Minibinder design review: TfoX N-terminal domain-containing protein

The target is a TfoX N-terminal domain-containing protein from Gammaproteobacteria, and the sequence used may be just one domain of it. Its binding site consists mostly of strands and loops, with aromatic and aliphatic side chains alongside polar and basic ones.

Target sequence: MSQQLEGNLFSSVCNLTDAFSGIERRKFLGQPSLAANGNLFVLVTREGRIALHLKELDIDDRLNVPKASCLWKAGGHLMINWILVPEEFHTQEENLTDWLKLGYDYACARSLAGGGNSAAAT

Starting minibinder, 63 residues: SEEETIEFLKELVKQWKEEREKNGGKDIGLIYTSKELKNMIAYYAKQGYISEKTKDELIALMN

Modelled complex:
Amino acid sequence: MSQQLEGNLFSSVCNLTDAFSGIERRKFLGQPSLAANGNLFVLVTREGRIALHLKELDIDDRLNVPKASCLWKAGGHLMINWILVPEEFHTQEENLTDWLKLGYDYACARSLAGGGNSAAAT
Amino acid sequence: SEEETIEFLKELVKQWKEEREKNGGKDIGLIYTSKELKNMIAYYAKQGYISEKTKDELIALMN
């Protein structure tokens, strides 16, 4: 995998999320990443894949179909709650955007929950 | 190896603690929340990648 392919892939991720609010560029272990409302939700791996932080139900749904995806391994170590987007979706903007939106929505939901979201009882 | 796995998990705990301290003790800006990281460490022990003693030690580092 060349670094040029990784840069092109990350540019695509940035372009597809351009309309999303609260996006920040970050890095995780040298890998280009995006955060939504402070929570990392997507990165481009050193192997030229897209890893997404999704809620468990969305991960389970995508692992339960043949050859759809697998969990991310960072340097050979399993990253639970992080799933790889199927490589074929890298050039399918509609499908890739759908997956990116799932990660974005989860990151936004985590910010609300992490902000002490016990509803004030009335 | 088990040693490499333990060092990897220790690095995740270290980064988690550092980011949490920057954010006033909140689970924001992290690759994993507190709950997710504890669950990951527990999963590694359940799978036999680390011992139960190592799991307890790693979780204790998160306090």

All structures and binding outcomes here are computer predictions, and none has been measured.

In the starting model, F8 in the binder's first helix rests against target H77 and M79. The binder loop that follows meets target G38 through I28 and G29, then lays I31 and Y32 across target F28, M79, I80 and W82. In the binder's second helix, E36 hydrogen-bonds to target H53 and Y106, while M40, Y43 and Y44 meet the target loop from L78 to I80. Each trial edits the binder and is compared with the baseline, meaning the best design so far.

Trial 1. Y32→I in the binder loop is predicted to weaken binding to the target. The tyrosine lies against target M79, I80 and W82 and hydrogen-bonds to the backbone of I80. With isoleucine, the binder cannot be placed reliably. The edit removes both the aromatic ring and the hydroxyl, so either loss could be responsible. The starting design remains the baseline.

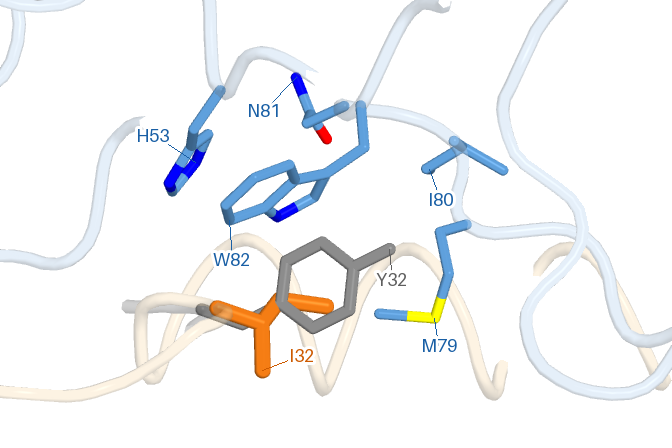
Binder Y32→I near target H53, M79, I80, N81 and W82, with the old side chain gray, the new one orange and the target residues blue. These views use one predicted model apiece and draw its polar contacts as dashes; a bond that most other predictions lack is treated as absent in the text.

Trial 2. What is modeled in this case is I31→V, and it appears to leave binding essentially unaffected. In the binder loop, I31 touches target F28, M79 and W82, and its backbone hydrogen-bonds to target H53 and W82. Valine, one carbon smaller, gives up M79 but keeps the rest. A slightly shorter hydrophobic side chain seems sufficient against these aromatic residues, but it brings no gain and I31 stays.

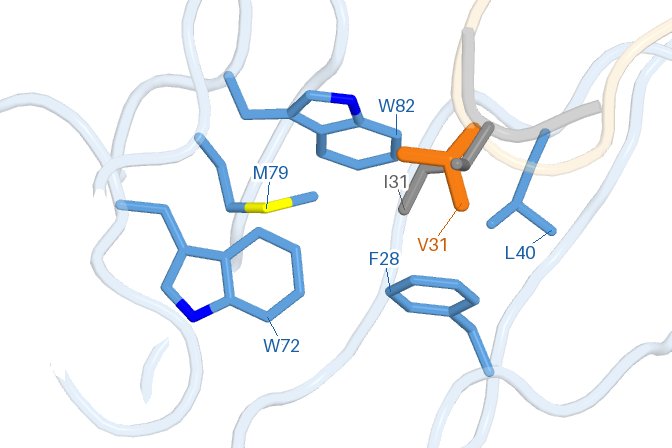
Binder I31→V among target F28, L40, W72, M79 and W82.

Trial 3. Carrying E36→Y, the design is expected to bind more weakly than the baseline. From the second helix, the glutamate hydrogen-bonds to target H53 and Y106 and leans on target N81. The tyrosine variant yields no dependable bound structure. A bulky, rigid ring may fit poorly among these neighbors, and the edit is dropped.

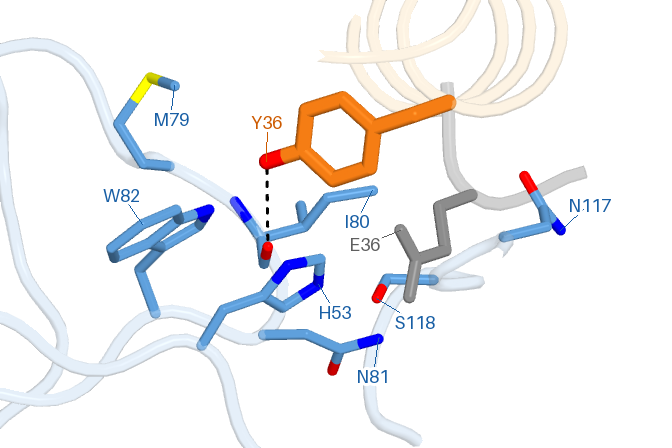
Binder E36→Y with nearby target residues including H53, I80, N81 and W82.

Trial 4. D27→E, in the binder loop, has a neutral influence on predicted binding. The aspartate only grazes target N39, and the longer glutamate does the same. With the charge preserved and no firm contact made or broken, the target probably senses little difference. D27 is retained.

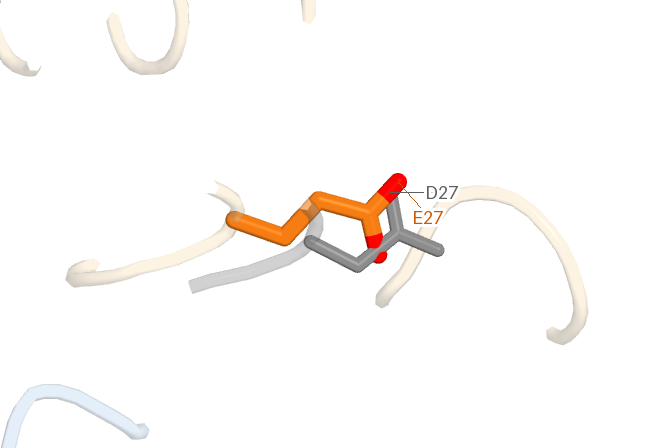
Binder D27→E, with no target residue close enough to be drawn.

Trial 5. F8→Y in the binder's first helix weakens computed binding. The phenylalanine sits against target H77 and M79, whereas the tyrosine variant has no trustworthy placement. The only addition is a hydroxyl at the tip of the ring, which may crowd its neighbors or become buried without a hydrogen-bond partner. The baseline keeps F8.

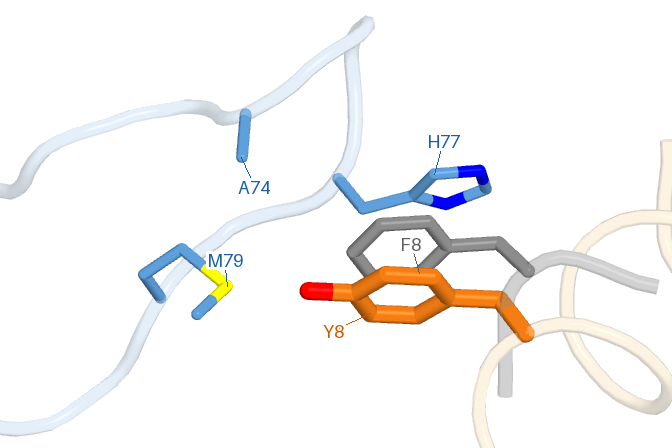
Binder F8→Y beside target A74, H77 and M79.

Trial 6. The edit modeled here is F8→T, and it appears to impair binding severely. A short, polar, beta-branched side chain replaces the ring that meets target H77 and M79, and the bound arrangement becomes uncertain. Threonine probably cannot cover the same surface, and it is also less favorable in a helix. The edit is discarded.

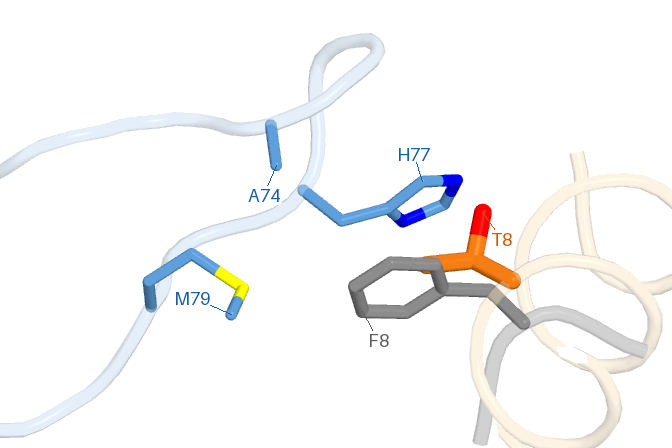
Binder F8→T beside target A74, H77 and M79.

Trial 7. With M40→L, the binder is predicted to bind about as well as the baseline. The methionine, in the second helix, contacts target M79 and I80. Leucine reaches only I80, while binder Y32 picks up a contact with target N81. Hydrophobic cover of I80 may be enough at this position, or the small changes may offset each other. M40 stays.

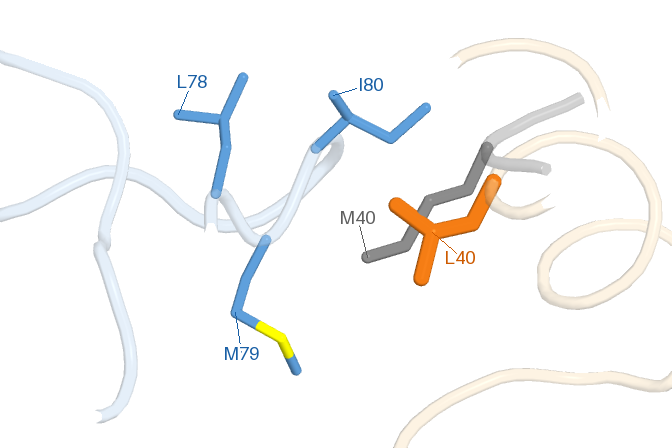
Binder M40→L next to target L78, M79 and I80.

Trial 8. E11→M, within the binder's first helix, favors binding in the prediction. The glutamate has no consistent partner on the target, but methionine settles against target L29. A flexible nonpolar side chain suits a leucine neighbor far better than a carboxylate does, so the edit plausibly extends the hydrophobic interface. A salt bridge also appears between binder E19 and target R26, and its share of the gain cannot be separated out. E11→M is carried forward in the new baseline.

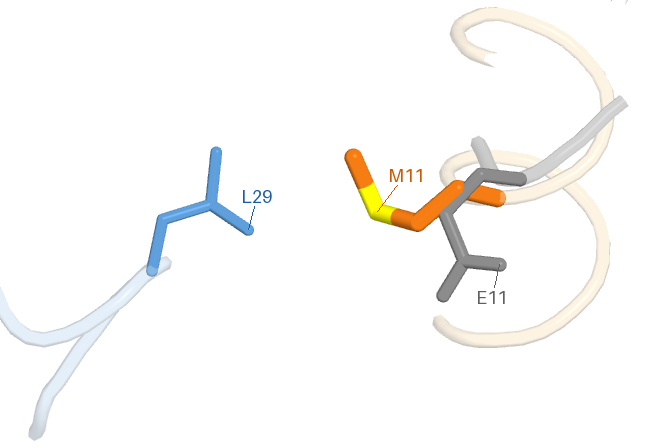
Binder E11→M beside target L29.

Trial 9. E36→K in the binder is predicted to weaken binding greatly. The glutamate's hydrogen bonds are to target H53 and Y106, and the lysine variant gives no reliable complex to compare. Target R110 lies nearby, so reversing the charge may introduce repulsion as well as removing a hydrogen-bond acceptor. E36 is retained.

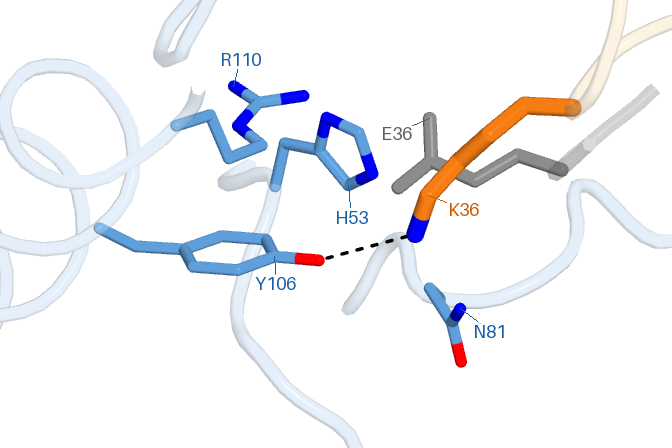
Binder E36→K near target H53, N81, Y106 and R110.

Trial 10. What is modeled this time is M40→L with M11 present, and it appears to leave binding much as it is. As before, leucine keeps the contact with target I80 and loses the one with target M79, which binder L12 now touches. The agreement across both backgrounds suggests that either hydrophobic side chain serves. The baseline does not change.

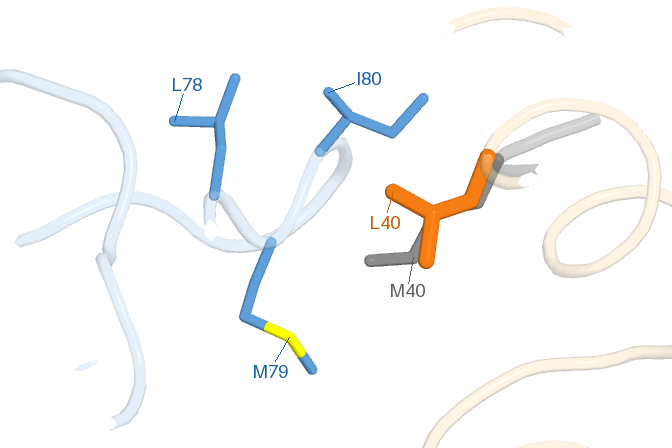
Binder M40→L with target L78, M79 and I80.

Trial 11. Carrying E36→L, the design is expected to bind no differently from the baseline. Leucine cannot make the hydrogen bonds to target H53 and Y106, and it only brushes target H53 and N81. Elsewhere, binder G29 gains a backbone hydrogen bond with target G38 and binder I31 gains target M79, while binder Q15 and L30 lose their packing against target F28 and L40, respectively. The glutamate's hydrogen bonds therefore seem dispensable, at least when these other shifts accompany their loss. The edit is not adopted.

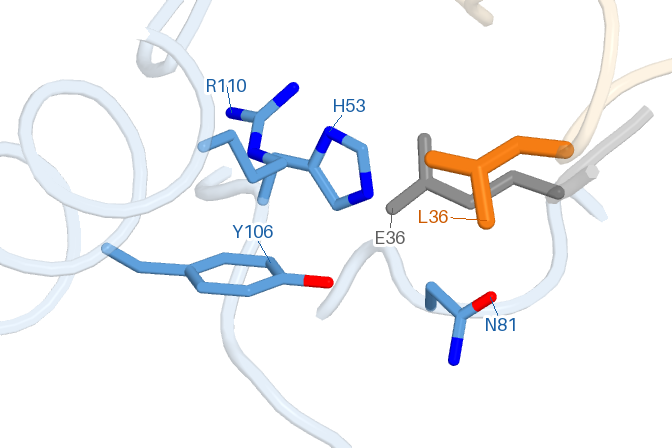
Binder E36→L near target H53, N81, Y106 and R110.

Trial 12. F8→L, on the binding face of the first helix, strongly disfavors modeled binding. In this baseline the phenylalanine spans target A74, H77 and M79, but leucine reaches only H77. Binder Q15 also loses target F28, and the salt bridge from binder E19 to target R26 disappears. Since leucine is nonpolar and well suited to helices, the result points to a need for the breadth of an aromatic ring. F8 stays.

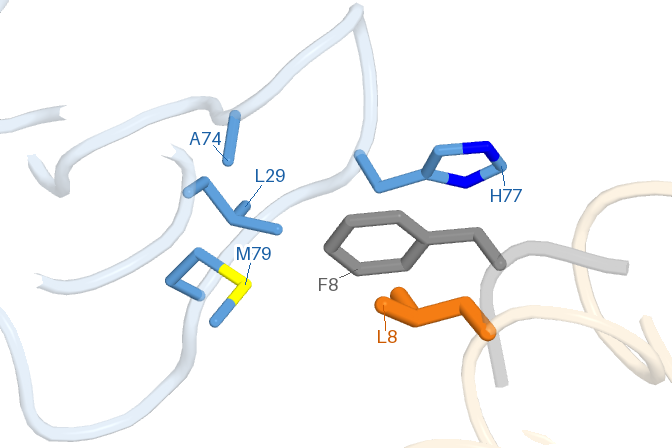
Binder F8→L among target L29, A74, H77 and M79.

Trial 13. E36→V in the binder sharply weakens predicted binding. Valine trades the hydrogen bonds to target H53 and Y106 for contact with target I80, while binder I31 gains target M79 and binder Y32 gains target H53. These contacts do not explain the drop, because leucine loses the same hydrogen bonds at no evident cost. One possibility is that valine's beta-branching strains the second helix. The edit is set aside.

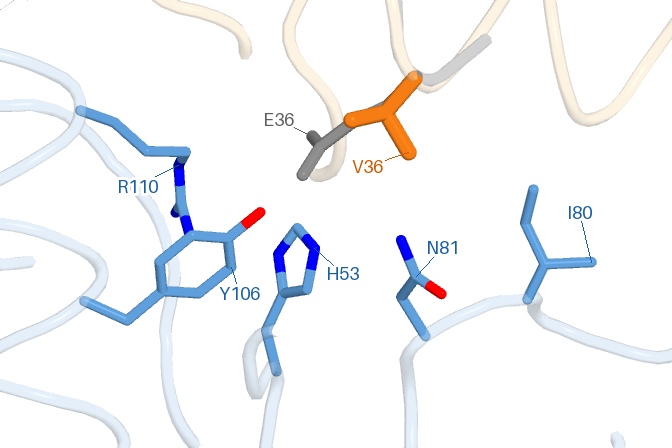
Binder E36→V near target H53, I80, N81, Y106 and R110.

Trial 14. The modeled edit is L30→F, in the binder loop, and it appears to enhance binding. The leucine lies against target R26 and L40 and shares a backbone hydrogen bond with L40. Phenylalanine meets target F28 instead. Binder I31 gains contact with target W72 and M79, and binder G29 forms a backbone hydrogen bond with target G38. In exchange, binder Q15 loses target F28 and binder E36 loses its bond to target Y106. Ring-to-ring packing and a better-seated loop plausibly outweigh these losses. L30→F joins E11→M in the baseline.

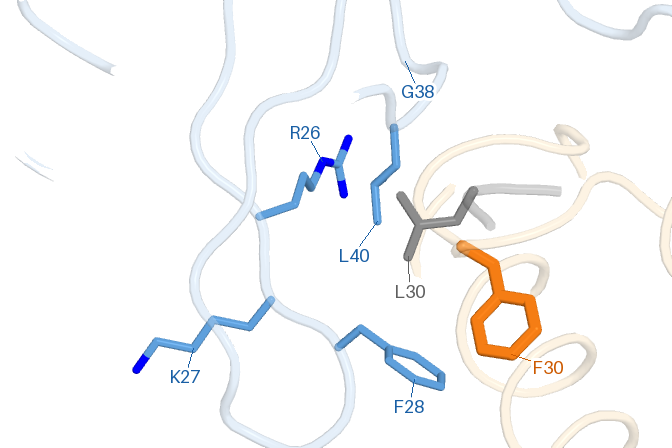
Binder L30→F beside target R26, K27, F28, G38 and L40.

Trial 15. With I31→T, the design is predicted to bind far more weakly than the baseline. The isoleucine nestles among target F28, W72, M79 and W82. Threonine keeps F28 and W82 only, and its backbone hydrogen bond moves from target W82 to H53. The binder shifts on the target: its I28 and G29 leave target G38, and its E36 loses a salt bridge that the baseline makes with target R110. New contacts, from binder G29 to target N39 and from binder F30 and T33 to target R110, do not compensate. Similarly sized valine is tolerated in the starting design, so the likely cause is a hydroxyl placed in a hydrophobic cluster. I31 is kept.

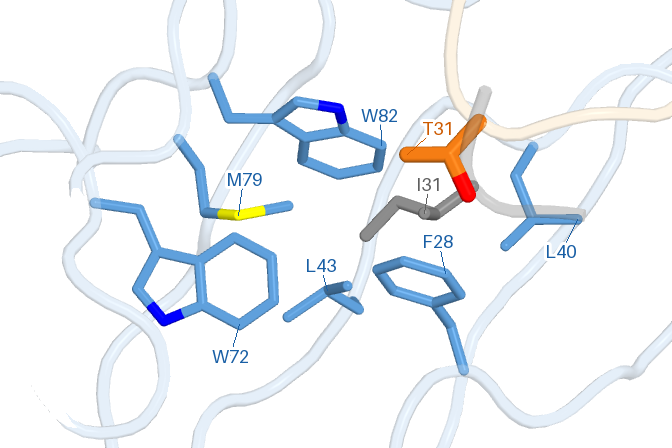
Binder I31→T among target F28, L40, L43, W72, M79 and W82.

Trial 16. Q15→I, within the binder's first helix, is neutral for computed binding. The glutamine makes only glancing contact with target F28 and L29, and isoleucine just skims L29. Binder I31 also loses its packing against target W72 and M79, without evident penalty. A nonpolar side chain probably adds little here because it never engages the target closely. Q15 stays.

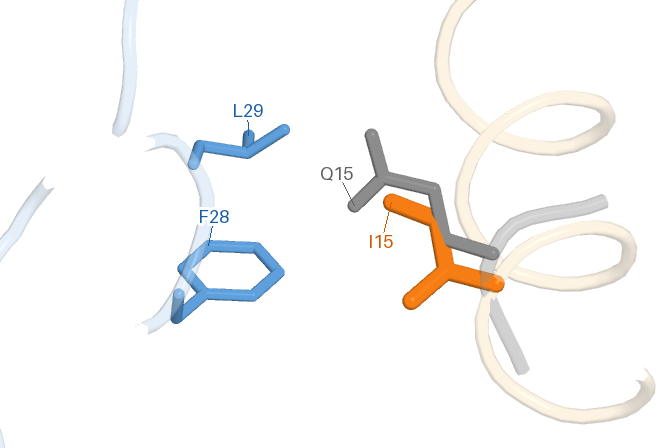
Binder Q15→I beside target F28 and L29.

Trial 17. F8→W in the binder leaves predicted binding about as it is. Tryptophan keeps the phenylalanine's contacts with target H77 and M79 and extends to target F28, L29 and A74. Its acceptance fits a preference for a broad aromatic face, and suggests that tyrosine's difficulty comes from its hydroxyl more than its overall size. The contacts do not explain why the wider reach brings no gain. F8 remains in the baseline.

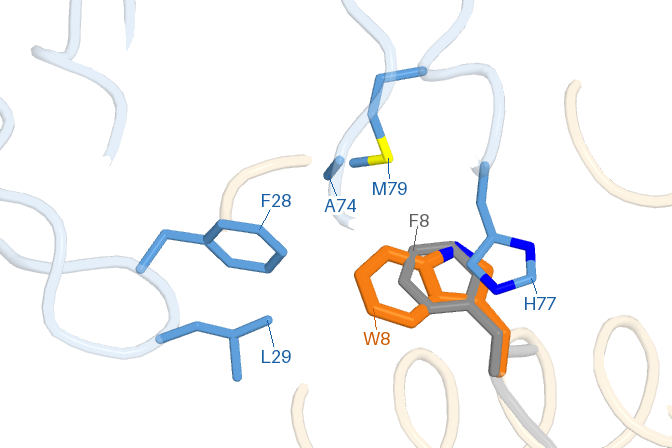
Binder F8→W among target F28, L29, A74, H77 and M79.

Trial 18. What is modeled here is N39→K, in the binder's second helix, and it appears to leave binding unaffected. The asparagine lightly touches target I80. Lysine does likewise and also approaches target E56, but forms no salt bridge with it, while binder I31 loses its backbone hydrogen bond to target W82. Opposite charges in such loose contact probably contribute little. The edit is not carried forward.

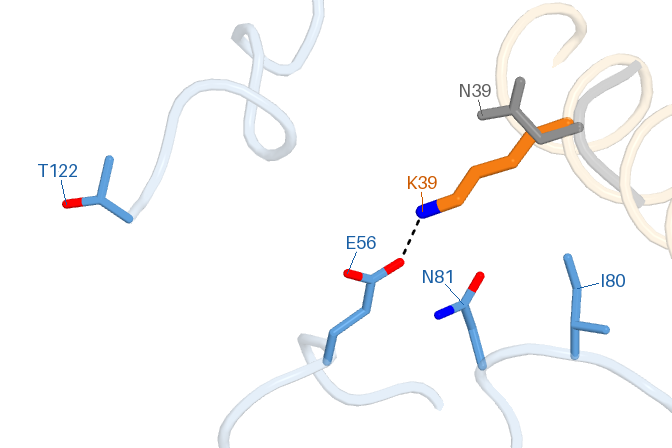
Binder N39→K near target E56, I80, N81 and T122.

The best design overall carries E11→M and L30→F. It is predicted to bind far better than the starting design, and its interface is modeled with confidence.

Final sequence: SEEETIEFLKMLVKQWKEEREKNGGKDIGFIYTSKELKNMIAYYAKQGYISEKTKDELIALMN

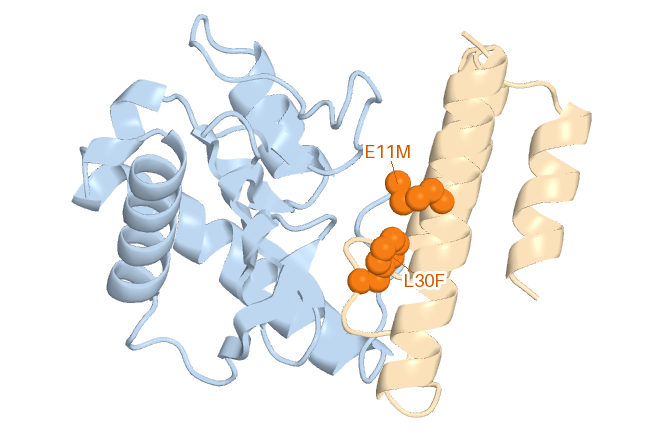
The whole final complex, with the target pale blue, the binder pale orange and the side chains changed by E11→M and L30→F as orange spheres.

The predictions favor a binder whose loop covers the hydrophobic surface formed by target F28, W72, M79, I80 and W82, with binder G29 hydrogen-bonded to the backbone of target G38. Binder position 30 does better with phenylalanine against target F28 than with leucine. Position 31 calls for a nonpolar side chain such as isoleucine or valine, and threonine is strongly disfavored. Position 32 prefers tyrosine, which offers both packing and a hydrogen bond, to isoleucine.

In the binder's first helix, the predictions favor phenylalanine or tryptophan at position 8, against target H77 and M79. Tyrosine is worse there, and leucine and threonine are much worse. Position 11 benefits from a methionine that reaches target L29.

In the second helix, binder position 36 accepts glutamate, which pairs with target H53 and R110 in the final model, and also tolerates leucine. Tyrosine, and especially lysine and valine, are best avoided there. Binder position 40 takes methionine or leucine against target I80, while binder Y43 and Y44 contact the same target loop but remain untested. The edits at peripheral binder positions 15, 27 and 39 change little. Both predicted gains come with a nonpolar side chain meeting target F28 or L29, though F8→W shows that reaching those residues does not guarantee one.